# Tuning a minibinder against a Yersiniaceae DUF2786 domain-containing protein

Target sequence: MANERTLVKLKKIYELALKGVGGEKDNAESLLQKLLAKHEMTLEDLVDSEEKVYQYCFPVKTIFERTLLTQILLKVLNAHTVYYTRYGKSKQKWYELTPTQFFEVDMLYGLYKQAWNKELEATISAFLSVNDIFPASENPNPSKRTKPISDEEMEAIWAKMSGMKPVKVHKQLSYSED

Starting minibinder, 67 residues: MFLPITKKEQKKFEKAMKKVLKKYQKALEAGEPVPQLIEVEFELEDGGKVYAVINIMAAIKELAKEQ

Structure prediction before any mutation:
Amino acid sequence: MANERTLVKLKKIYELALKGVGGEKDNAESLLQKLLAKHEMTLEDLVDSEEKVYQYCFPVKTIFERTLLTQILLKVLNAHTVYYTRYGKSKQKWYELTPTQFFEVDMLYGLYKQAWNKELEATISAFLSVNDIFPASENPNPSKRTKPISDEEMEAIWAKMSGMKPVKVHKQLSYSED
Amino acid sequence: MFLPITKKEQKKFEKAMKKVLKKYQKALEAGEPVPQLIEVEFELEDGGKVYAVINIMAAIKELAKEQ
């Protein structure tokens, strides 16, 4: 019989076999079969086993991150409601999850935060372009060298622009030079 | 360290939640806007607090299945 530590390890490997890509997925599938045989378990035994529940927290800095984390929790728990507690005057939210659920939530949260940042960058670029807003910032932040925009990134920006309507700004008519 | 919830507390919370969901179900049927997520605070008898964040559309869908 597998102990709790072994069970958690097996469930993490199973998750990688389901949701991993390429060689990581293939390695996880092979390792899973080997370890199941070693411990005289079936896949059904693993899937049906219960883990202890612990309290976990996640870093949340923005309203988007709060919404994203909540939706991921609902998805992983296959639920329409997620519960949390707080302690004292702390705003830190603590969720009751199994280690496997925590692993899934943490993995997805990291992945979607990265994908969102890419979408946000493209949206910001599109918005500035559609509204003809070019920085003449009094305090620009030029500390970082910007990589060239790939064709894929440029096409994403153009696609977002096609769905945007410029903000109307009331201006004086200016047909004269100076 | 988990905060224990008694069966009595759980029943009270579930009843309150059902009332909230029925309110939003009626609003949706009347064509009124419904928030995507709501948060409900439940105070335990020992002064502890539990919070529920609810996907309203998903919760209403589940409520409808029970009808």

The site centers on a target strand, T81 to R86, with H80 at one end and Y87 and G88 at the other. Nearby are a target helix bearing T70, Q71 and L74, and a patch formed by V53, Y54, Q55 and E96. The binder's second strand pairs with the target strand, while its second helix rests on target H80.

However plausible, all structures and binding effects here are computed, not measured. Each round modifies the running best, and every replacement is in the binder.

## Round 1: L3P+G48N

Introducing L3P+G48N greatly increases predicted affinity. Binder L3 only grazes target E96, whereas proline lies against target T85 and Y87. Position 48 goes from no stable contact to touching target Y87 and hydrogen-bonding to the G88 backbone. Binder K49 also gains a backbone bond with target R86, suggesting that the strand pairing extends. Neither replacement can take sole credit, and both carry forward.

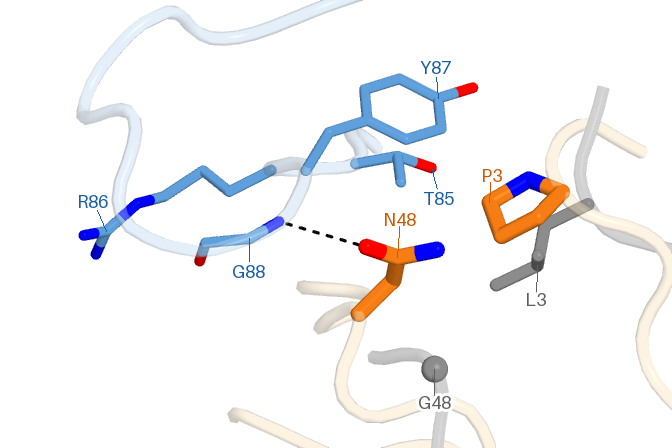
L3P+G48N near target T85, R86, Y87 and G88, with old side chains gray, new ones orange and target residues blue. In every panel, a dashed line is a polar contact in that particular model; some don't hold up in repeat predictions, and the text doesn't count them.

## Round 2: K49D+A59G

The modelled grip of the K49D+A59G variant loosens sharply. Aspartate loses the backbone bond to target R86, although its charge might seem to suit an arginine. Glycine removes the methyl group resting on target H80 and may destabilize the binder's helix. Both are dropped.

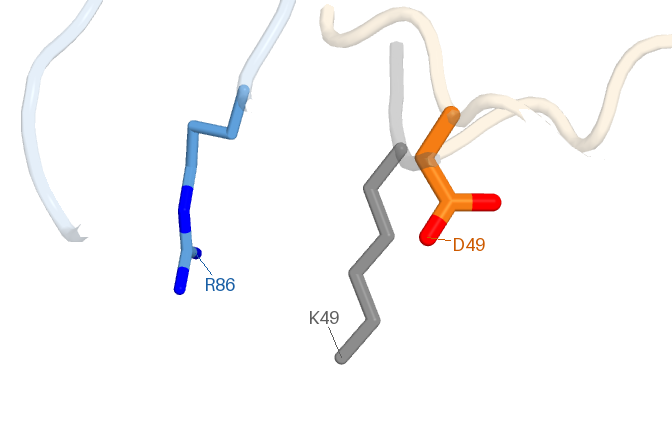
K49D beside target R86.

## Round 3: L37F+N48L+K49L

The L37F+N48L+K49L variant's predicted grip is much looser than before. Phenylalanine reaches beyond target T70 to Q71 and L74, but binder L48 trades target Y87 and G88 for T85, and binder L49 loses the backbone bond to target R86. Fraying of the paired strands may outweigh the added contact. The set is discarded.

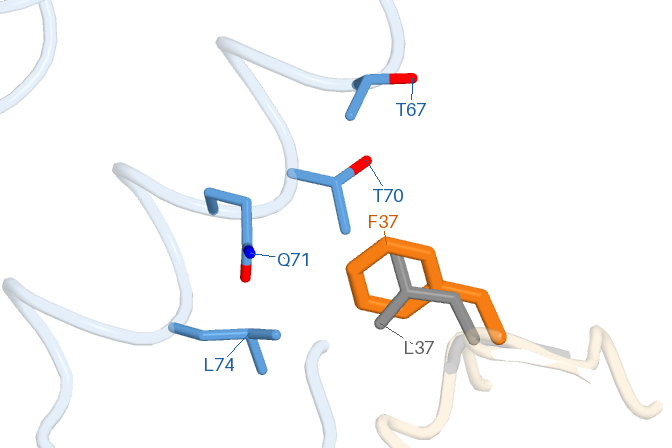
L37F with target T67, T70, Q71 and L74.

## Round 4: F2N+L37G

According to the structural model, F2N+L37G greatly decreases binding. Binder F2 lies against target Q55 and E96, and binder L37 against target T70. Neither new residue keeps a stable contact. Lost hydrophobic surface is a possible cause, as is glycine weakening the binder's first strand. Neither is kept.

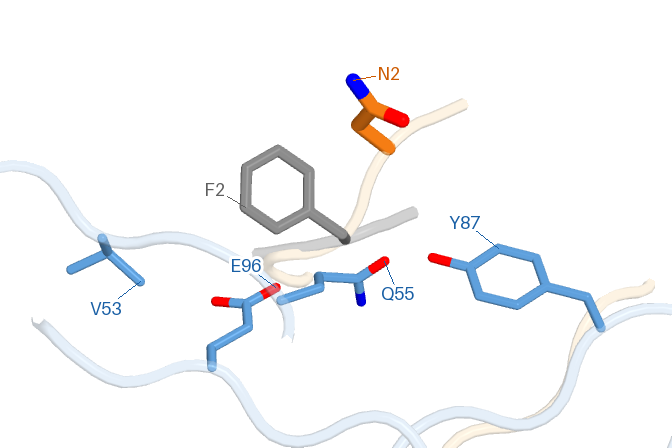
F2N with target V53, Q55, Y87 and E96.

## Round 5: I54V+A59G+E62R

Going by the prediction, I expect I54V+A59G+E62R to weaken binding considerably. Valine still touches target T81, but the glycine and arginine both lose hold of target H80. A59G now appears in two large setbacks, though never alone. The running best stands.

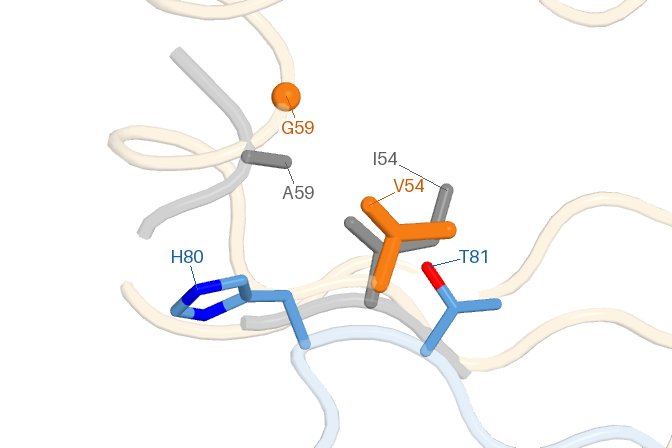
I54V and A59G near target H80 and T81.

## Round 6: M1G+F2P+K49T

Introducing M1G+F2P+K49T leaves predicted affinity about unchanged. The binder's first two residues let go of target Y83, Q55 and E96, while threonine preserves the backbone bond to target R86. Those N-terminal contacts look dispensable, unless threonine compensates, which shifts suspicion in round 4 toward L37G. Nothing carries forward.

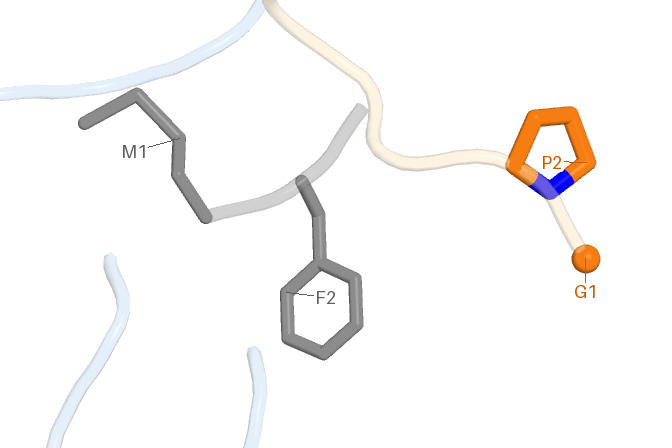
F2P and M1G, with the old binder overlaid on the new pose and no target residue close enough to draw.

## Round 7: E39Q+V53A

The computed grip of the E39Q+V53A variant loosens markedly. Glutamine hydrogen-bonds to target Y84 and K93, but lacks glutamate's charge and its snug fit against Y84. Alanine keeps the backbone bond to target V82 while giving up valine's side-chain contacts with target T70, V82 and Y84. Both are set aside.

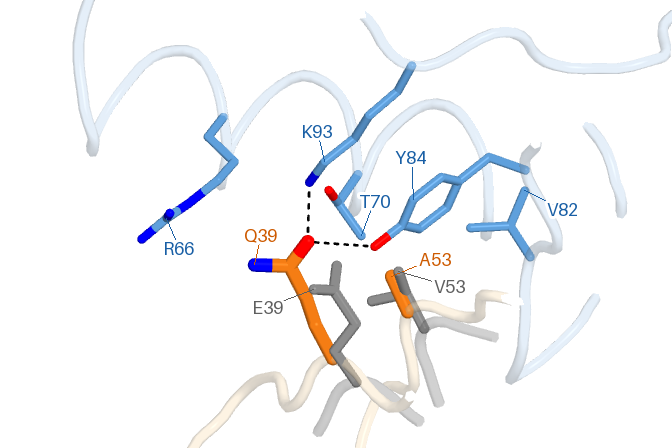
V53A and E39Q among target R66, T70, V82, Y84 and K93.

## Round 8: P3V+K49T+Y51V

The P3V+K49T+Y51V variant's predicted grip is tighter than before. Binder V3 retains proline's contacts with target T85 and Y87. Binder V51 stays on target Y84 but gives up tyrosine's contacts with target R86, which now lies against binder T49 and forms a salt bridge with binder E41.

Removing the ring may make room for that bridge, and threonine and valine, both beta-branched, suit a strand. The contributions cannot be separated. This becomes the running best.

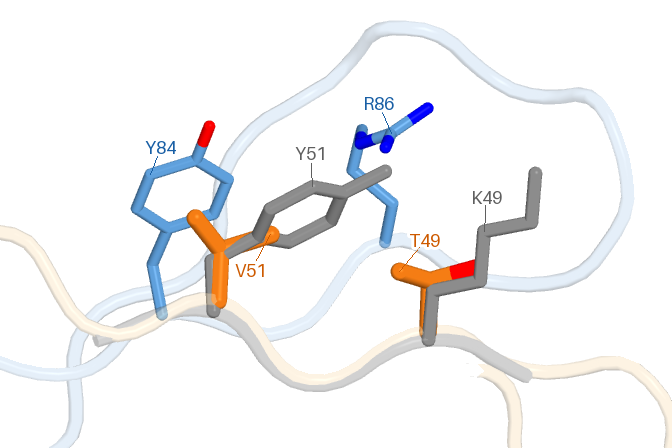
Y51V and K49T beside target Y84 and R86.

## Round 9: L37Q+N48F+E62S

According to the structural model, L37Q+N48F+E62S greatly decreases binding. Binder Q37 swaps leucine's contact with target T70 for a hydrogen bond to Q71. Phenylalanine keeps target Y87 but loses asparagine's bond to G88, and serine scarcely reaches target H80. L37 is again a suspect, and the set is dropped.

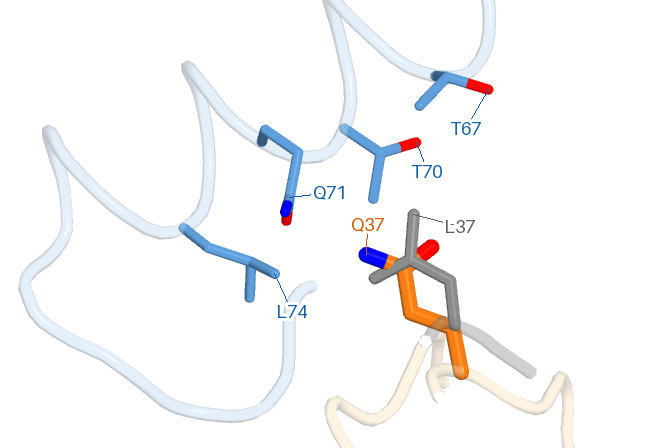
L37Q with target T67, T70, Q71 and L74.

## Round 10: F2Y+G47V

My reading of the prediction is that F2Y+G47V weakens binding. Tyrosine only brushes target E96, where phenylalanine also covers target V53, Y54 and Q55. Binder V3 loses target T85 and Y87 too. Position 47 just skims target G88 either way, so any harm from valine is probably conformational. Neither is kept.

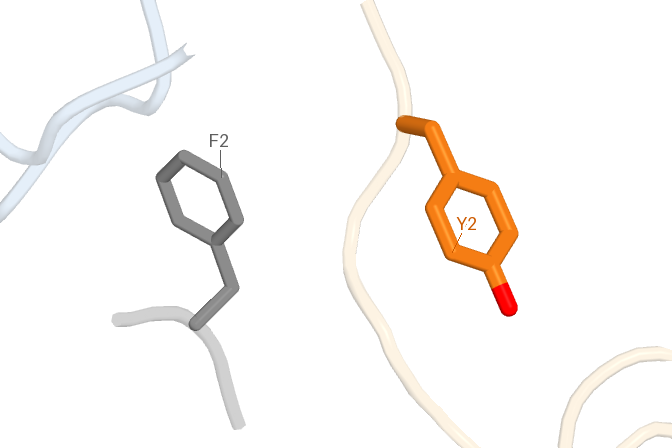
F2Y, with the old binder superposed on the new pose and no target residue near enough to show.

## Round 11: Q36M+N48I+N55A

Introducing Q36M+N48I+N55A leaves predicted affinity essentially unchanged. Position 36 remains peripheral, and alanine preserves the backbone bond to target H80. Isoleucine keeps target Y87 but loses the bond to G88, which pairs with the backbone of binder G47 instead. Asparagine therefore seems replaceable at 48. The running best stands.

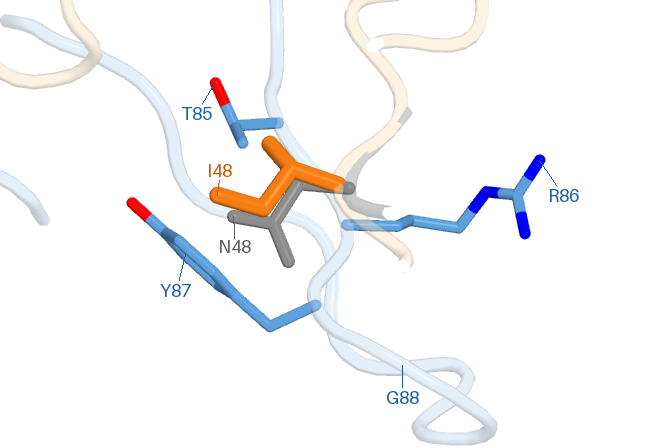
N48I near target T85, R86, Y87 and G88.

## Round 12: M1F+N55Q+E62R

The modelled grip of the M1F+N55Q+E62R variant neither tightens nor loosens appreciably. Phenylalanine gains target Y83, and the longer glutamine reaches target Q71 and L74, while arginine largely leaves target H80. These changes may cancel, or simply matter little. None carries forward.

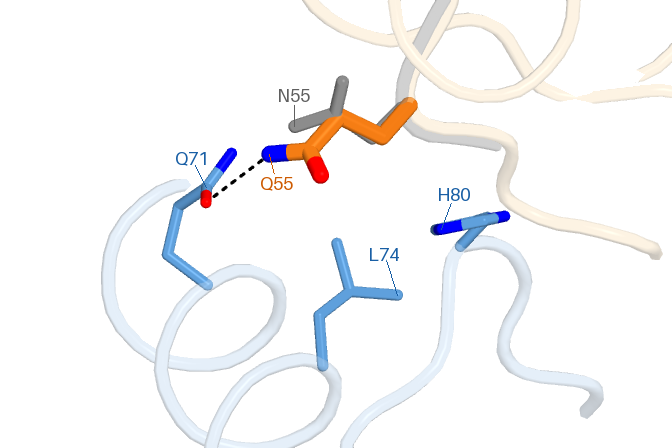
N55Q with target Q71, L74 and H80.

## Round 13: V50I+V51L+I54R

The V50I+V51L+I54R variant's predicted grip is far looser than before. Position 50 stays marginal, leucine adds contact with target R86, and arginine adds a hydrogen bond to target T81. However, binder M17, E39 and A59 lose their close fit against target Y83, Y84 and H80, respectively. Bulkier side chains may unsettle the surrounding interface. All are dropped.

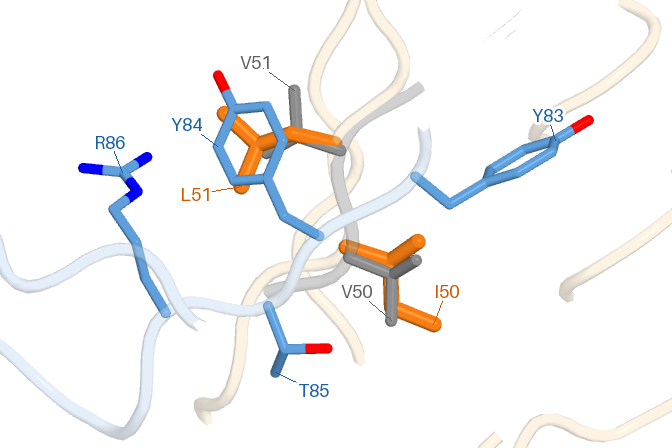
V51L and V50I along target Y83, Y84, T85 and R86.

## Round 14: F2Y+A58Y

According to the structural model, F2Y+A58Y leaves binding largely unaffected. This time binder Y2 stays against target Y54, Q55 and E96, and binder Y58 touches target H80 as alanine does. That points toward G47V as the trouble in round 10. The running best stands.

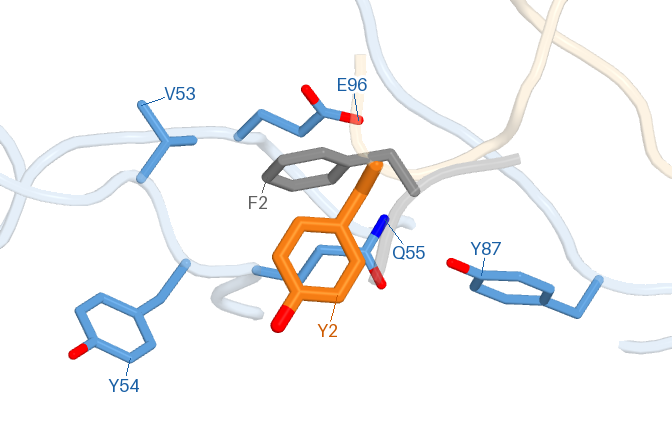
F2Y with target V53, Y54, Q55, Y87 and E96.

## Round 15: M17Q+E41F+V53T

From the prediction, I expect M17Q+E41F+V53T to leave binding about the same. Glutamine replaces methionine's nonpolar contact with target Y83 by a hydrogen bond. Threonine keeps target T70 and the backbone bond to V82. Phenylalanine forfeits the salt bridge to target R86, so that bridge may not explain round 8. Nothing is kept.

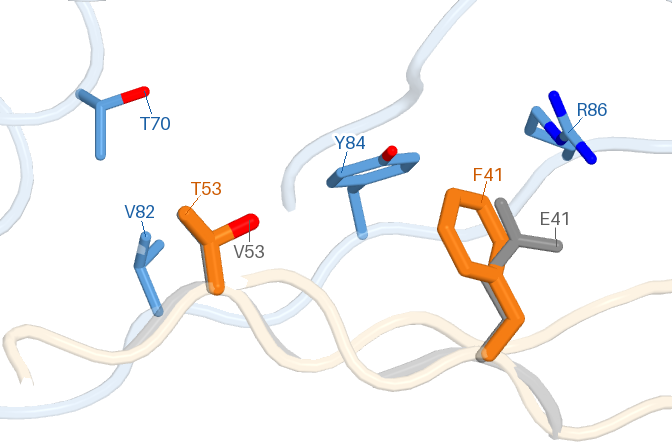
V53T and E41F near target T70, V82, Y84 and R86.

## Round 16: F2L+V53A

Introducing F2L+V53A leaves predicted affinity roughly unchanged. Leucine covers the same target patch as phenylalanine. Alanine again keeps only its backbone bond to target V82, now without evident cost. That makes E39Q the likelier cause in round 7, although the backgrounds differ. Neither carries forward.

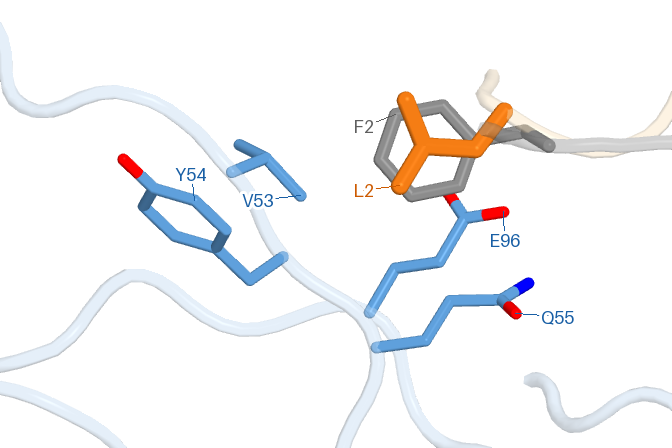
F2L with target V53, Y54, Q55 and E96.

## Round 17: F2M+V3L+N48D

The computed grip of the F2M+V3L+N48D variant holds about steady. Methionine retains only target V53, and leucine trades target T85 and Y87 for a backbone bond to target E96. Aspartate, similar in shape to asparagine, preserves the contacts with target Y87 and G88. The running best stands.

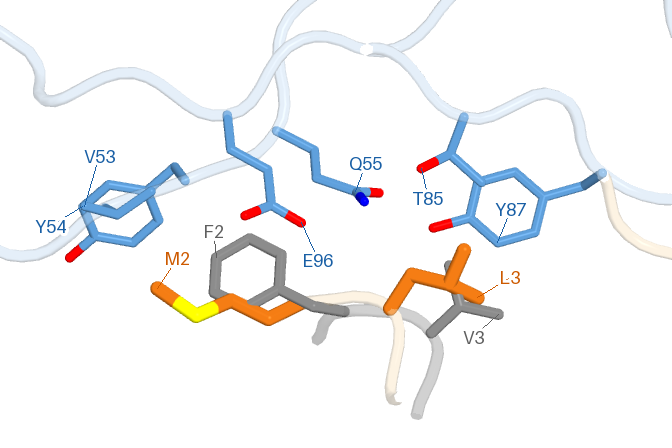
F2M and V3L near target V53, Y54, Q55, T85, Y87 and E96.

## What the target wants

The best design comes from round 8 and carries L3V+G48N+K49T+Y51V relative to the start. It is predicted to bind far better, with a confidently modelled interface.

Final sequence: MFVPITKKEQKKFEKAMKKVLKKYQKALEAGEPVPQLIEVEFELEDGNTVVAVINIMAAIKELAKEQ

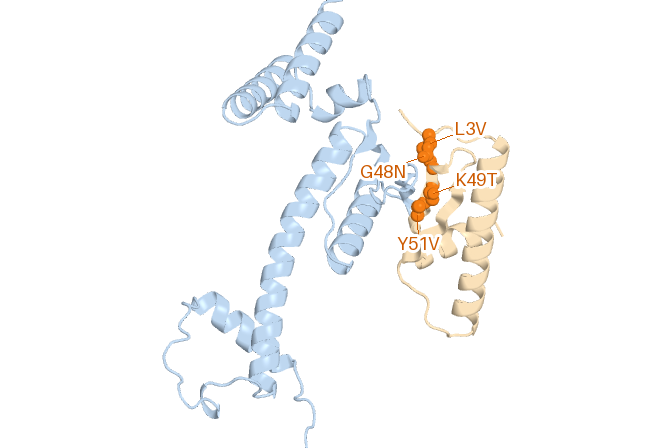
The final complex, with the target pale blue, the binder pale orange and side chains that differ from the start as orange spheres.

The predictions favor continuous strand pairing, with binder positions 49, 51, 53 and 55 bonding to the backbone of target R86, Y84, V82 and H80. Compact, beta-branched residues suit 49 and 51, while 53 and 55 tolerate smaller or polar side chains. Binder position 48 appears to need contact with target Y87, which asparagine, aspartate and isoleucine all supply.

Around that strand, the predictions favor keeping binder L37 on target T70, acidic E39 by target Y84 and K93, I54 on target T81, and A59 on target H80. Every variant altering these fares much worse, though always with other replacements present. The binder's N-terminus is more forgiving. The models argue against glycine at 37 or 59, valine at 47, and aspartate or leucine at 49, and they do not reliably reward bulkier side chains that merely add contacts.